An arginine on a β-strand, flanked by acidic side chains and small hydrophobic patches, marks this binding site on the FlgA C-terminal domain-containing protein (flagella basal body P-ring formation protein) of Leptospira interrogans. The binder is a 118-residue nanobody. Nothing here is measured: every structure and every effect on binding is a computed prediction.

Target sequence: MHIDWTIKDSKHEKVLSTFRIFSKGRDFIPEAVVRSVSKILASIPPSGSVLKVKDEDLIVNVGALDGLKKGSKIQIYNSSGKSGEATIEEIDYFLSRAVPDNGINGLKTISEGDRIFWKR

Starting nanobody: EVQLVESGGGVVQPGGSLRLSCAASGFALSDVATYWYRQAAGIERELIATIYVSGRTNYVDSVKGRFTISRDNSENTMYLQMNSLRAEDTGLYYCARDGNFISDYKYWGQGTLVTVSS

Backbone model:
């Protein structure tokens, strides 16, 4: 038995990932569901948004409860593409302070609402 | 209560050096991010340097390599070492700290004047 998964963006215009889960034996449905969930989670990059652009750095709406930690690298995107890269300097449960990797000049290309992504 | 008091401003020739001090009271400098800003006549204050809780520092391009932010936790004092000073560095220099990291609000000192002239 197998389950085919297709992961798409919120607009359904682009396929982000496809994969197939195989399972055998008497408990194949529960096992396939568990393995599907694990693989779906690994296929969806963790994400958030720039909440605030300050004079000196950024506040993002993700924190320790989202799997971020001090030193995590994040990628920042707007509708035109990549707008920056930053490193988490301070972290709270739901919020973090991020410092652009190219310093204060990196803030010039970043706006509130820009999407952020990082690796687990 | 939170206070920040700058000192060390003065008149210096181009190419000269000056060290500013920011004495903090009511909080420990090691507990919050702190900043140096400057303001030239008729212009808004601009951020020039940051020192984070971790000790990581950041600078604007116009001062990189010439200015160094530092702190002495035992004296609860932050410093700005300014080298290779230029006429464009003339202005009122402020130290500041965050209210909290999600807020725009900062606590400010009164400022110390730096004049770079021949």
């Amino acid at each position: 038995m197998h389950i085919d998964w297709t992961i798409k963006d919120s607009k359904h215009e682009k396929v982000l990932s496809t994969f197939r889960i195989f399972s055998k034996g008497r408990d194949f449905i529960p096992e396939a569901v568990v393995r599907s969930v694990s693989k779906i989670l690994a296929s969806i990059p963790p994400s958030g948004s720039v909440l605030k652009v300050k004079d000196e750095d950024l506040i993002v709406n993700v924190g320790a409860l989202d799997g971020l930690k001090k030193g995590s690298k994040i990628q920042i995107y707007n509708s035109s593409g990549k707008s920056g890269e930053a490193t988490i300097e301070e972290i709270d449960y739901f919020l973090s302070r991020a410092v652009p990797d190219n310093g204060i000049n990196g803030l010039k290309t970043i706006s509130e609402g820009d999407r952020i992504f990082w690796k687990r | 209560e939170v206070q920040l008091v700058e000192s060390g401003g003065g008149v210096v020739q181009p190419g000269g050096s000056l060290r500013l001090s920011c004495a903090a009271s009511g909080f420990a400098l090691s507990d919050v991010a702190t900043y140096w800003y400057r303001q030239a006549a008729g212009i808004e204050r601009e951020l020039i340097a940051t020192i984070y809780v971790s000790g990581r520092t950041n600078y604007v391009d116009s001062v990189k390599g010439r200015f160094t932010i530092s702190r002495d936790n035992s004296e609860n004092t932050m410093y700005l070492q300014m080298n290779s000073l230029r006429a464009e560095d003339t202005g009122l220099y402020y130290c500041a700290r965050d209210g909290n990291f999600i807020s725009d609000y900062k606590y400010w000192g009164q400022g110390t004047l730096v004049t770079v002239s021949s």

Residues are numbered sequentially along each chain, not by an antibody scheme. At the start, the nanobody's Tyr35, Tyr52, Asp98 and Phe101 surround that arginine, target Arg97, while framework residues meet the target's Asp55–Glu56 loop and the helix bearing Ile104. Each step alters the template, meaning the best design so far.

The first step, R56V in CDR2, is predicted to leave binding about the same. The arginine lies against target Glu89 and Val99. Valine keeps only Glu89, and binder Val60 loses touch with target Ile104, apparently at little cost. The template stays as it is.

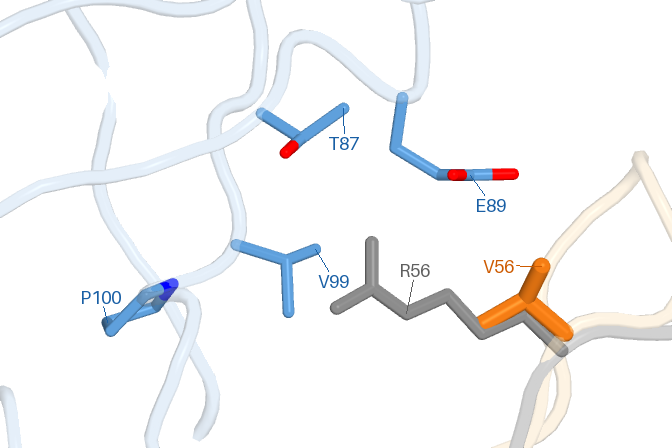
R56V near target Glu89 and Val99, with the old side chain in gray, the new one in orange and target residues in blue. In every panel, a dashed line is a polar contact in that particular model; the discussion ignores those that don't recur across predictions.

Changing N100S and Y105G together in CDR3 brings neither a predicted gain nor a loss. Position 100 only grazes target Lys54 with either side chain, and position 105 makes no lasting contact. Nearby, binder Phe101 trades target Ile59 for Glu90, and binder Ile102 leaves target Leu95. Neither change is kept.

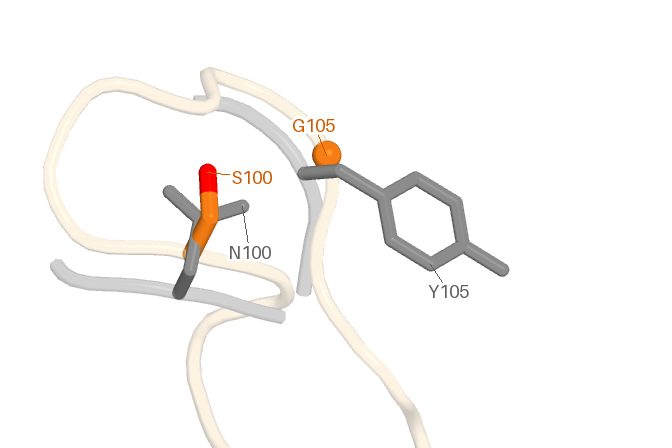
N100S and Y105G, with no target residue close enough to draw.

D98Y in CDR3 is expected to hurt. The aspartate forms salt bridges with target Lys54 and Arg97, despite sitting near the like charge of target Glu56. With tyrosine the nanobody cannot be placed reliably, probably because a neutral ring cannot replace those charge pairs. Asp98 stays.

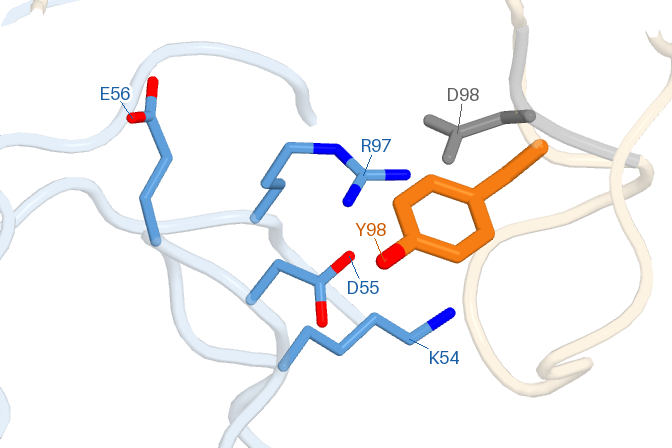
D98Y among target Lys54, Glu56 and Arg97.

S54I in CDR2 gives a large predicted loss. The serine hydrogen-bonds to target Glu89, and the variant has no dependable binding mode. Isoleucine lacks the hydroxyl and may also push a branched hydrocarbon against the carboxylate, so the template keeps serine.

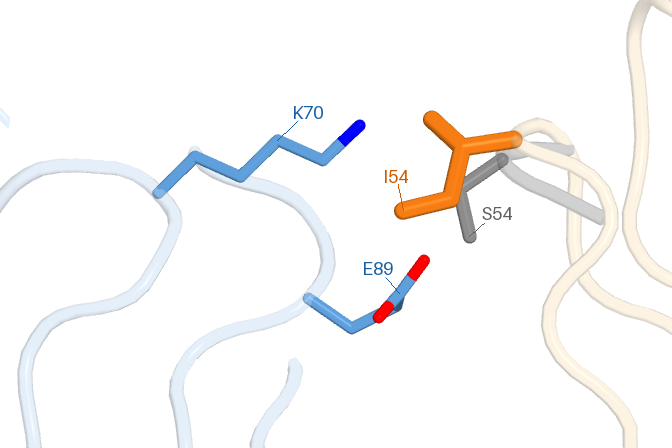
S54I laid onto the earlier design's pose, beside target Lys70 and Glu89.

With F101W in CDR3, the nanobody is predicted to bind more tightly. Both rings rest on target Ile59, Asp92, Leu95 and Ser96, and the backbone hydrogen bond to target Lys54 persists. Tryptophan gives up target Arg97 but reaches Glu90 and Ile91, suggesting that the larger ring covers this strand surface better. Elsewhere, binder Tyr37 replaces Tyr35 in hydrogen-bonding to target Glu56, while binder Ile102 loses target Leu95 and binder Ser103 loses its backbone bond to target Lys54. This variant becomes the template.

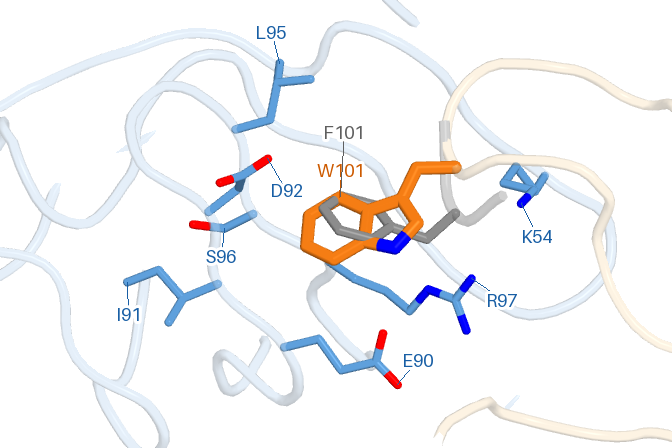
F101W with target Lys54, Glu90, Ile91, Asp92, Leu95 and Arg97.

The CDR2 pair R56K and N58V is predicted to stabilize the complex. Position 56 shifts from target Val99 to Glu89. Asn58 only brushes target Val99, Gly103 and Ile104, whereas valine settles against Ile104, a natural match of aliphatic side chains. The backbone of binder Val53 also gains a hydrogen bond to target Glu90, and binder Trp101 and Ile102 pick up target Arg97 and Leu51, respectively. This step alone cannot divide the credit, and both changes enter the template.

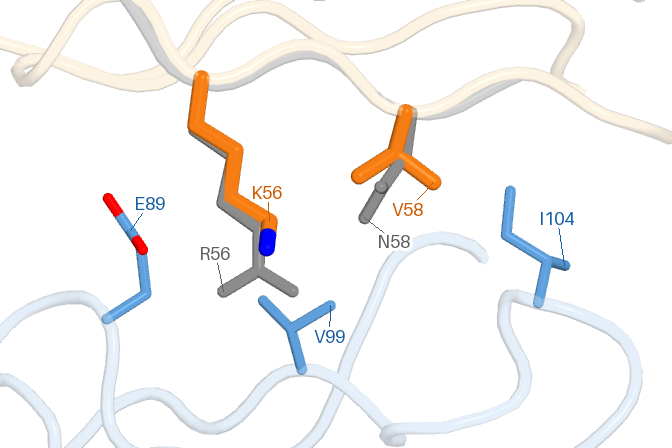
R56K and N58V near target Glu89, Val99 and Ile104, with the old binder laid onto the new pose.

Combining V53I in CDR2 with W101S in CDR3 is expected to hurt badly. In the template, Val53 sits against target Glu90 and Trp101 spreads across the patch around target Ile59 and Leu95. The variant has no reliable placement. Losing the ring is a plausible cause, but the bulkier residue at 53 could contribute, and both changes are dropped.

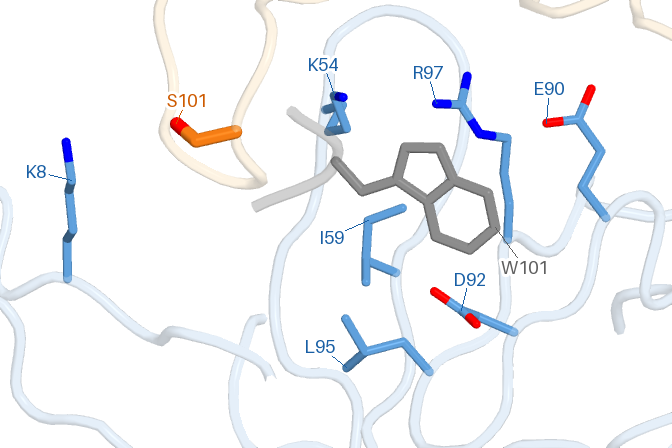
W101S laid onto the earlier design's pose, with target Ile59, Glu90, Asp92, Leu95 and Arg97.

With D98A and S103M in CDR3, the modelled interaction gets much weaker. Alanine cannot form the salt bridges to target Lys54 and Arg97, and the binding geometry becomes uncertain. Since Ser103 hardly reaches target Lys54, the missing charge is the likelier cause, although methionine is not tested alone. The template is unchanged.

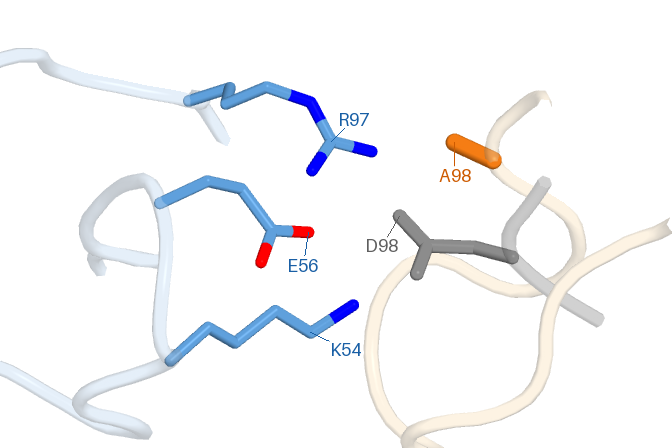
D98A beside target Lys54, Glu56 and Arg97.

The reversal W101F is a predicted loss. Phenylalanine holds the backbone bond to target Lys54 and much of the packing, but no longer reaches target Ile59 or Ser96. This again suggests that the breadth of the ring matters, and tryptophan stays.

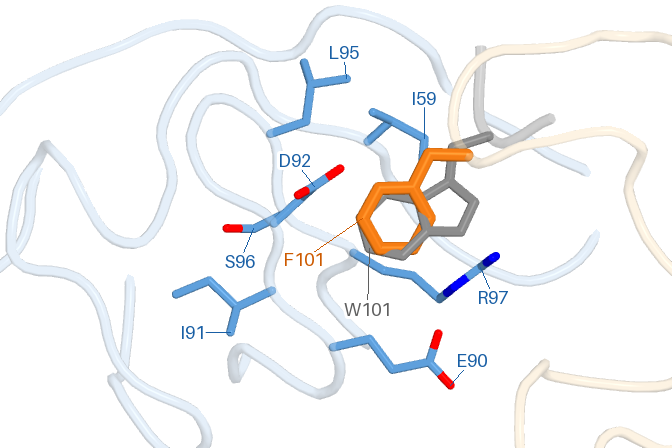
W101F with target Ile59, Glu90, Leu95, Ser96 and Arg97.

Y35L in CDR1 is predicted to destabilize the complex severely. Tyrosine leans on target Glu56 and hydrogen-bonds to target Arg97. Leucine is shorter and has no polar group for that bond, which may be why no convincing arrangement emerges. Tyr35 is retained.

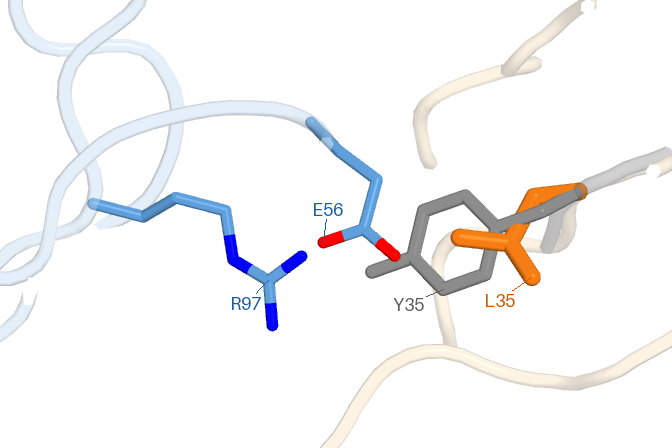
Y35L laid onto the earlier design's pose, next to target Glu56 and Arg97.

After D104E in CDR3, the modelled interaction is about as strong as before. Either acid forms a salt bridge with target Lys52, and the longer glutamate adds packing against it to no clear benefit. The charge pair seems to tolerate both lengths. The template keeps aspartate.

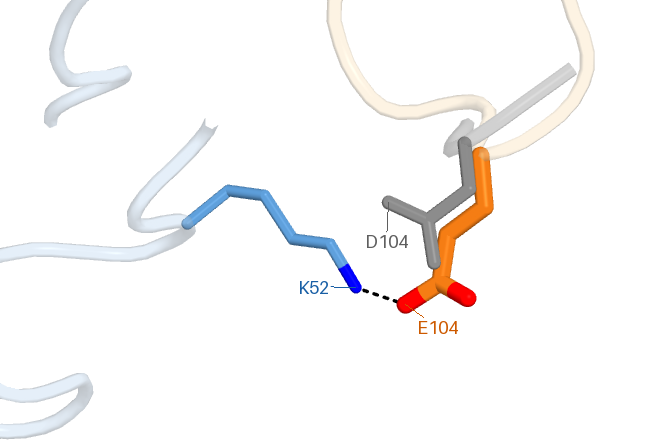
D104E beside target Lys52.

V58Y in CDR2 together with D98I in CDR3 produces a large predicted loss. A bulky ring replaces the valine on target Ile104, and a hydrocarbon replaces the acid that pairs with target Lys54 and Arg97. The resulting complex is too uncertain to read contacts from. Either change could be responsible, though every variant lacking Asp98 fares poorly. Neither is adopted.

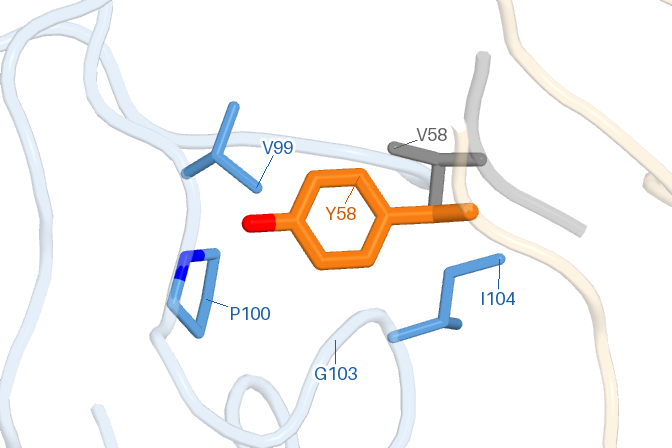
V58Y near target Val99, Pro100, Gly103 and Ile104.

The reversal K56R is expected neither to help nor to hurt. Lysine rests on target Glu89, and arginine adds a salt bridge to it and a contact with target Val99 without a net advantage. Because the two are interchangeable here, N58V probably accounts for the earlier gain from the CDR2 pair. Lys56 remains in the template.

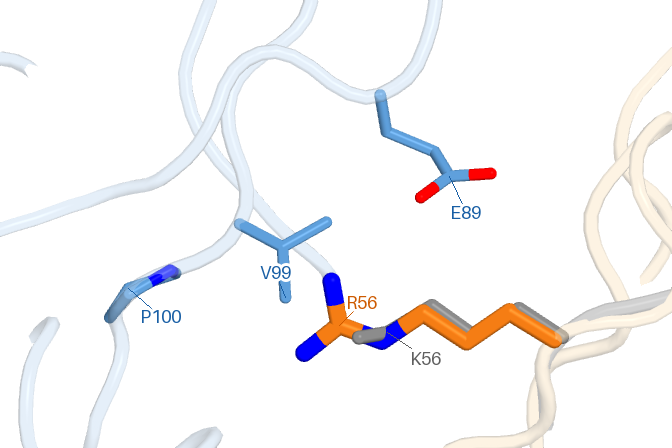
K56R with target Glu89, Val99 and Pro100.

G99E in CDR3 is expected to help. Neither glycine nor glutamate touches the target consistently, so the contacts do not explain the result. Replacing glycine might restrict the loop's flexibility, but that is conjecture. Glu99 joins the template.

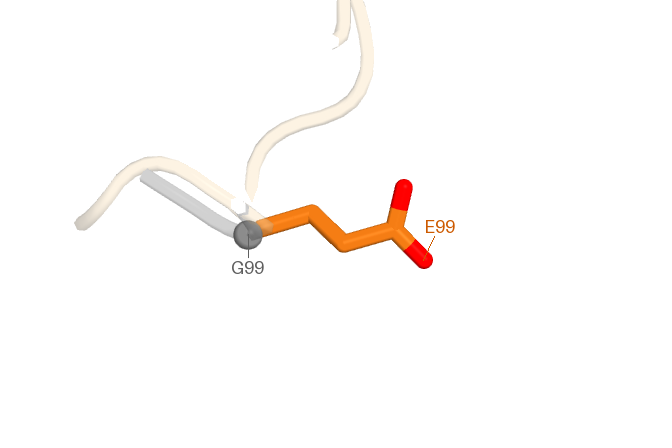
G99E, with no target residue near enough to be shown.

With K106N in CDR3, the nanobody is predicted to bind more weakly. Lysine forms a salt bridge with target Glu56, while the shorter, neutral asparagine makes no stable contact. The lost charge pair is the likely reason, and lysine is kept.

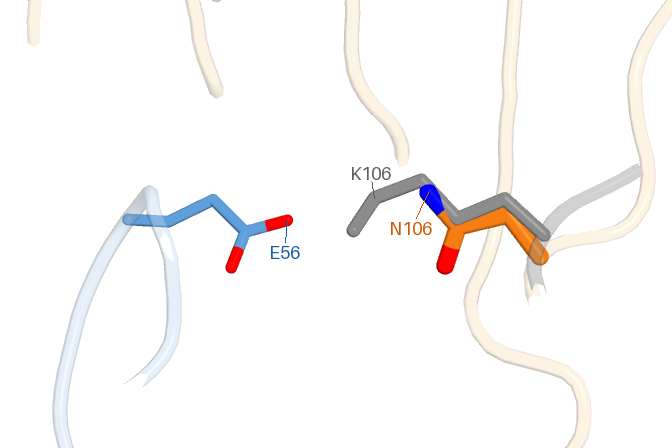
K106N beside target Glu56.

Y52A in CDR2 makes the modelled interaction far weaker. Tyrosine hydrogen-bonds to target Asp57 and lies against that residue as well as Glu89, Glu90, Arg97 and Val99. Alanine reaches only Glu89. Binder Val53 also loses its backbone bond to target Glu90, and binder Lys56 leaves target Glu89. New contacts from binder Leu47, Val58 and Val60 around target Gly103 and Ile104 evidently do not compensate. Tyr52 stays.

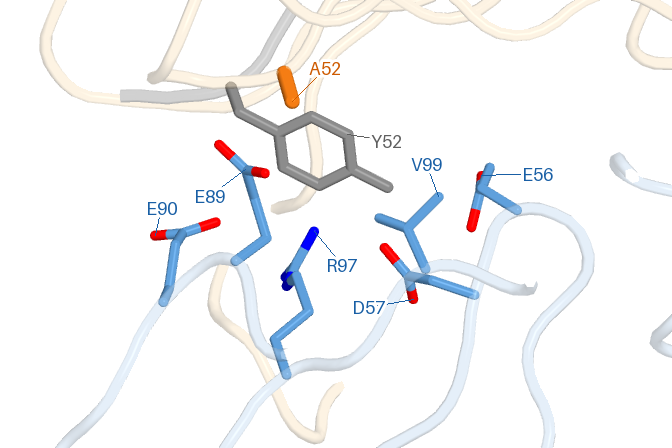
Y52A among target Asp57, Glu89, Glu90, Arg97 and Val99.

W101S on its own is a large predicted loss. Tryptophan covers target Ile59, Glu90, Ile91, Asp92, Leu95 and Ser96, whereas serine merely skims target Arg97. Removing the ring is thus damaging even without V53I, and the change is discarded.

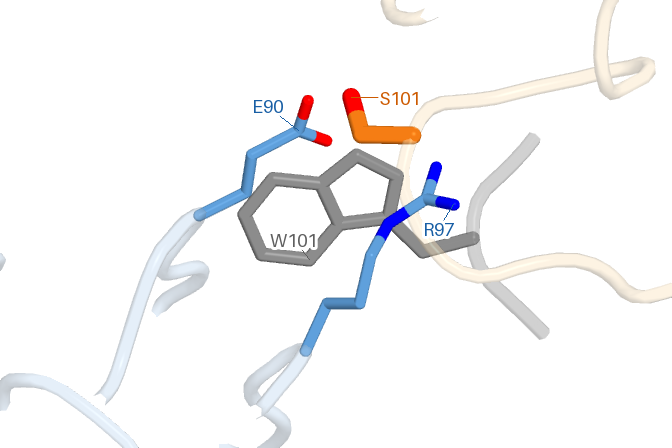
W101S near target Glu90 and Arg97, with the old binder laid onto the new pose.

The best design carries R56K, N58V, G99E and F101W. It is predicted to bind much more tightly than the starting nanobody, and its interface is modelled with confidence.

Final nanobody: EVQLVESGGGVVQPGGSLRLSCAASGFALSDVATYWYRQAAGIERELIATIYVSGKTVYVDSVKGRFTISRDNSENTMYLQMNSLRAEDTGLYYCARDENWISDYKYWGQGTLVTVSS

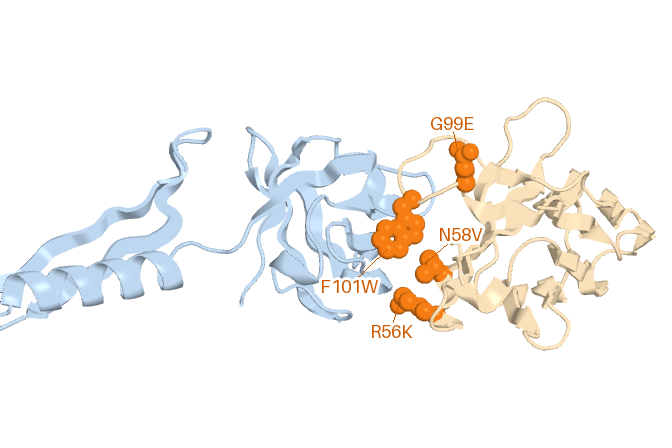
The whole final complex, with the target in pale blue, the binder in pale orange and side chains that differ from the start as orange spheres.

The predictions favor a binder that brings aromatic side chains to the surface around target Arg97. Binder position 101 wants a broad ring over the target's Ile59, Ile91 and Leu95 patch, with tryptophan ahead of phenylalanine and serine far behind. Tyrosines at binder positions 35 and 52 suit the target's Glu56–Asp57 loop, probably because they offer both a ring and a hydroxyl. Binder position 54 favors a small hydrogen-bond donor for target Glu89, and valine at 58 appears to suit target Ile104.

The favored CDR3 charges complement the target's: aspartate at 98 for target Lys54 and Arg97, lysine at 106 for target Glu56, and either acid at 104 for target Lys52. Glutamate is preferred to glycine at binder position 99 for reasons that remain unclear, while position 56 tolerates arginine, lysine or valine in the settings tried. The changes to avoid, according to the predictions, are shrinking the aromatics at 35, 52 or 101, removing the charge at 98 or 106, and placing a bulky hydrophobic side chain at 54.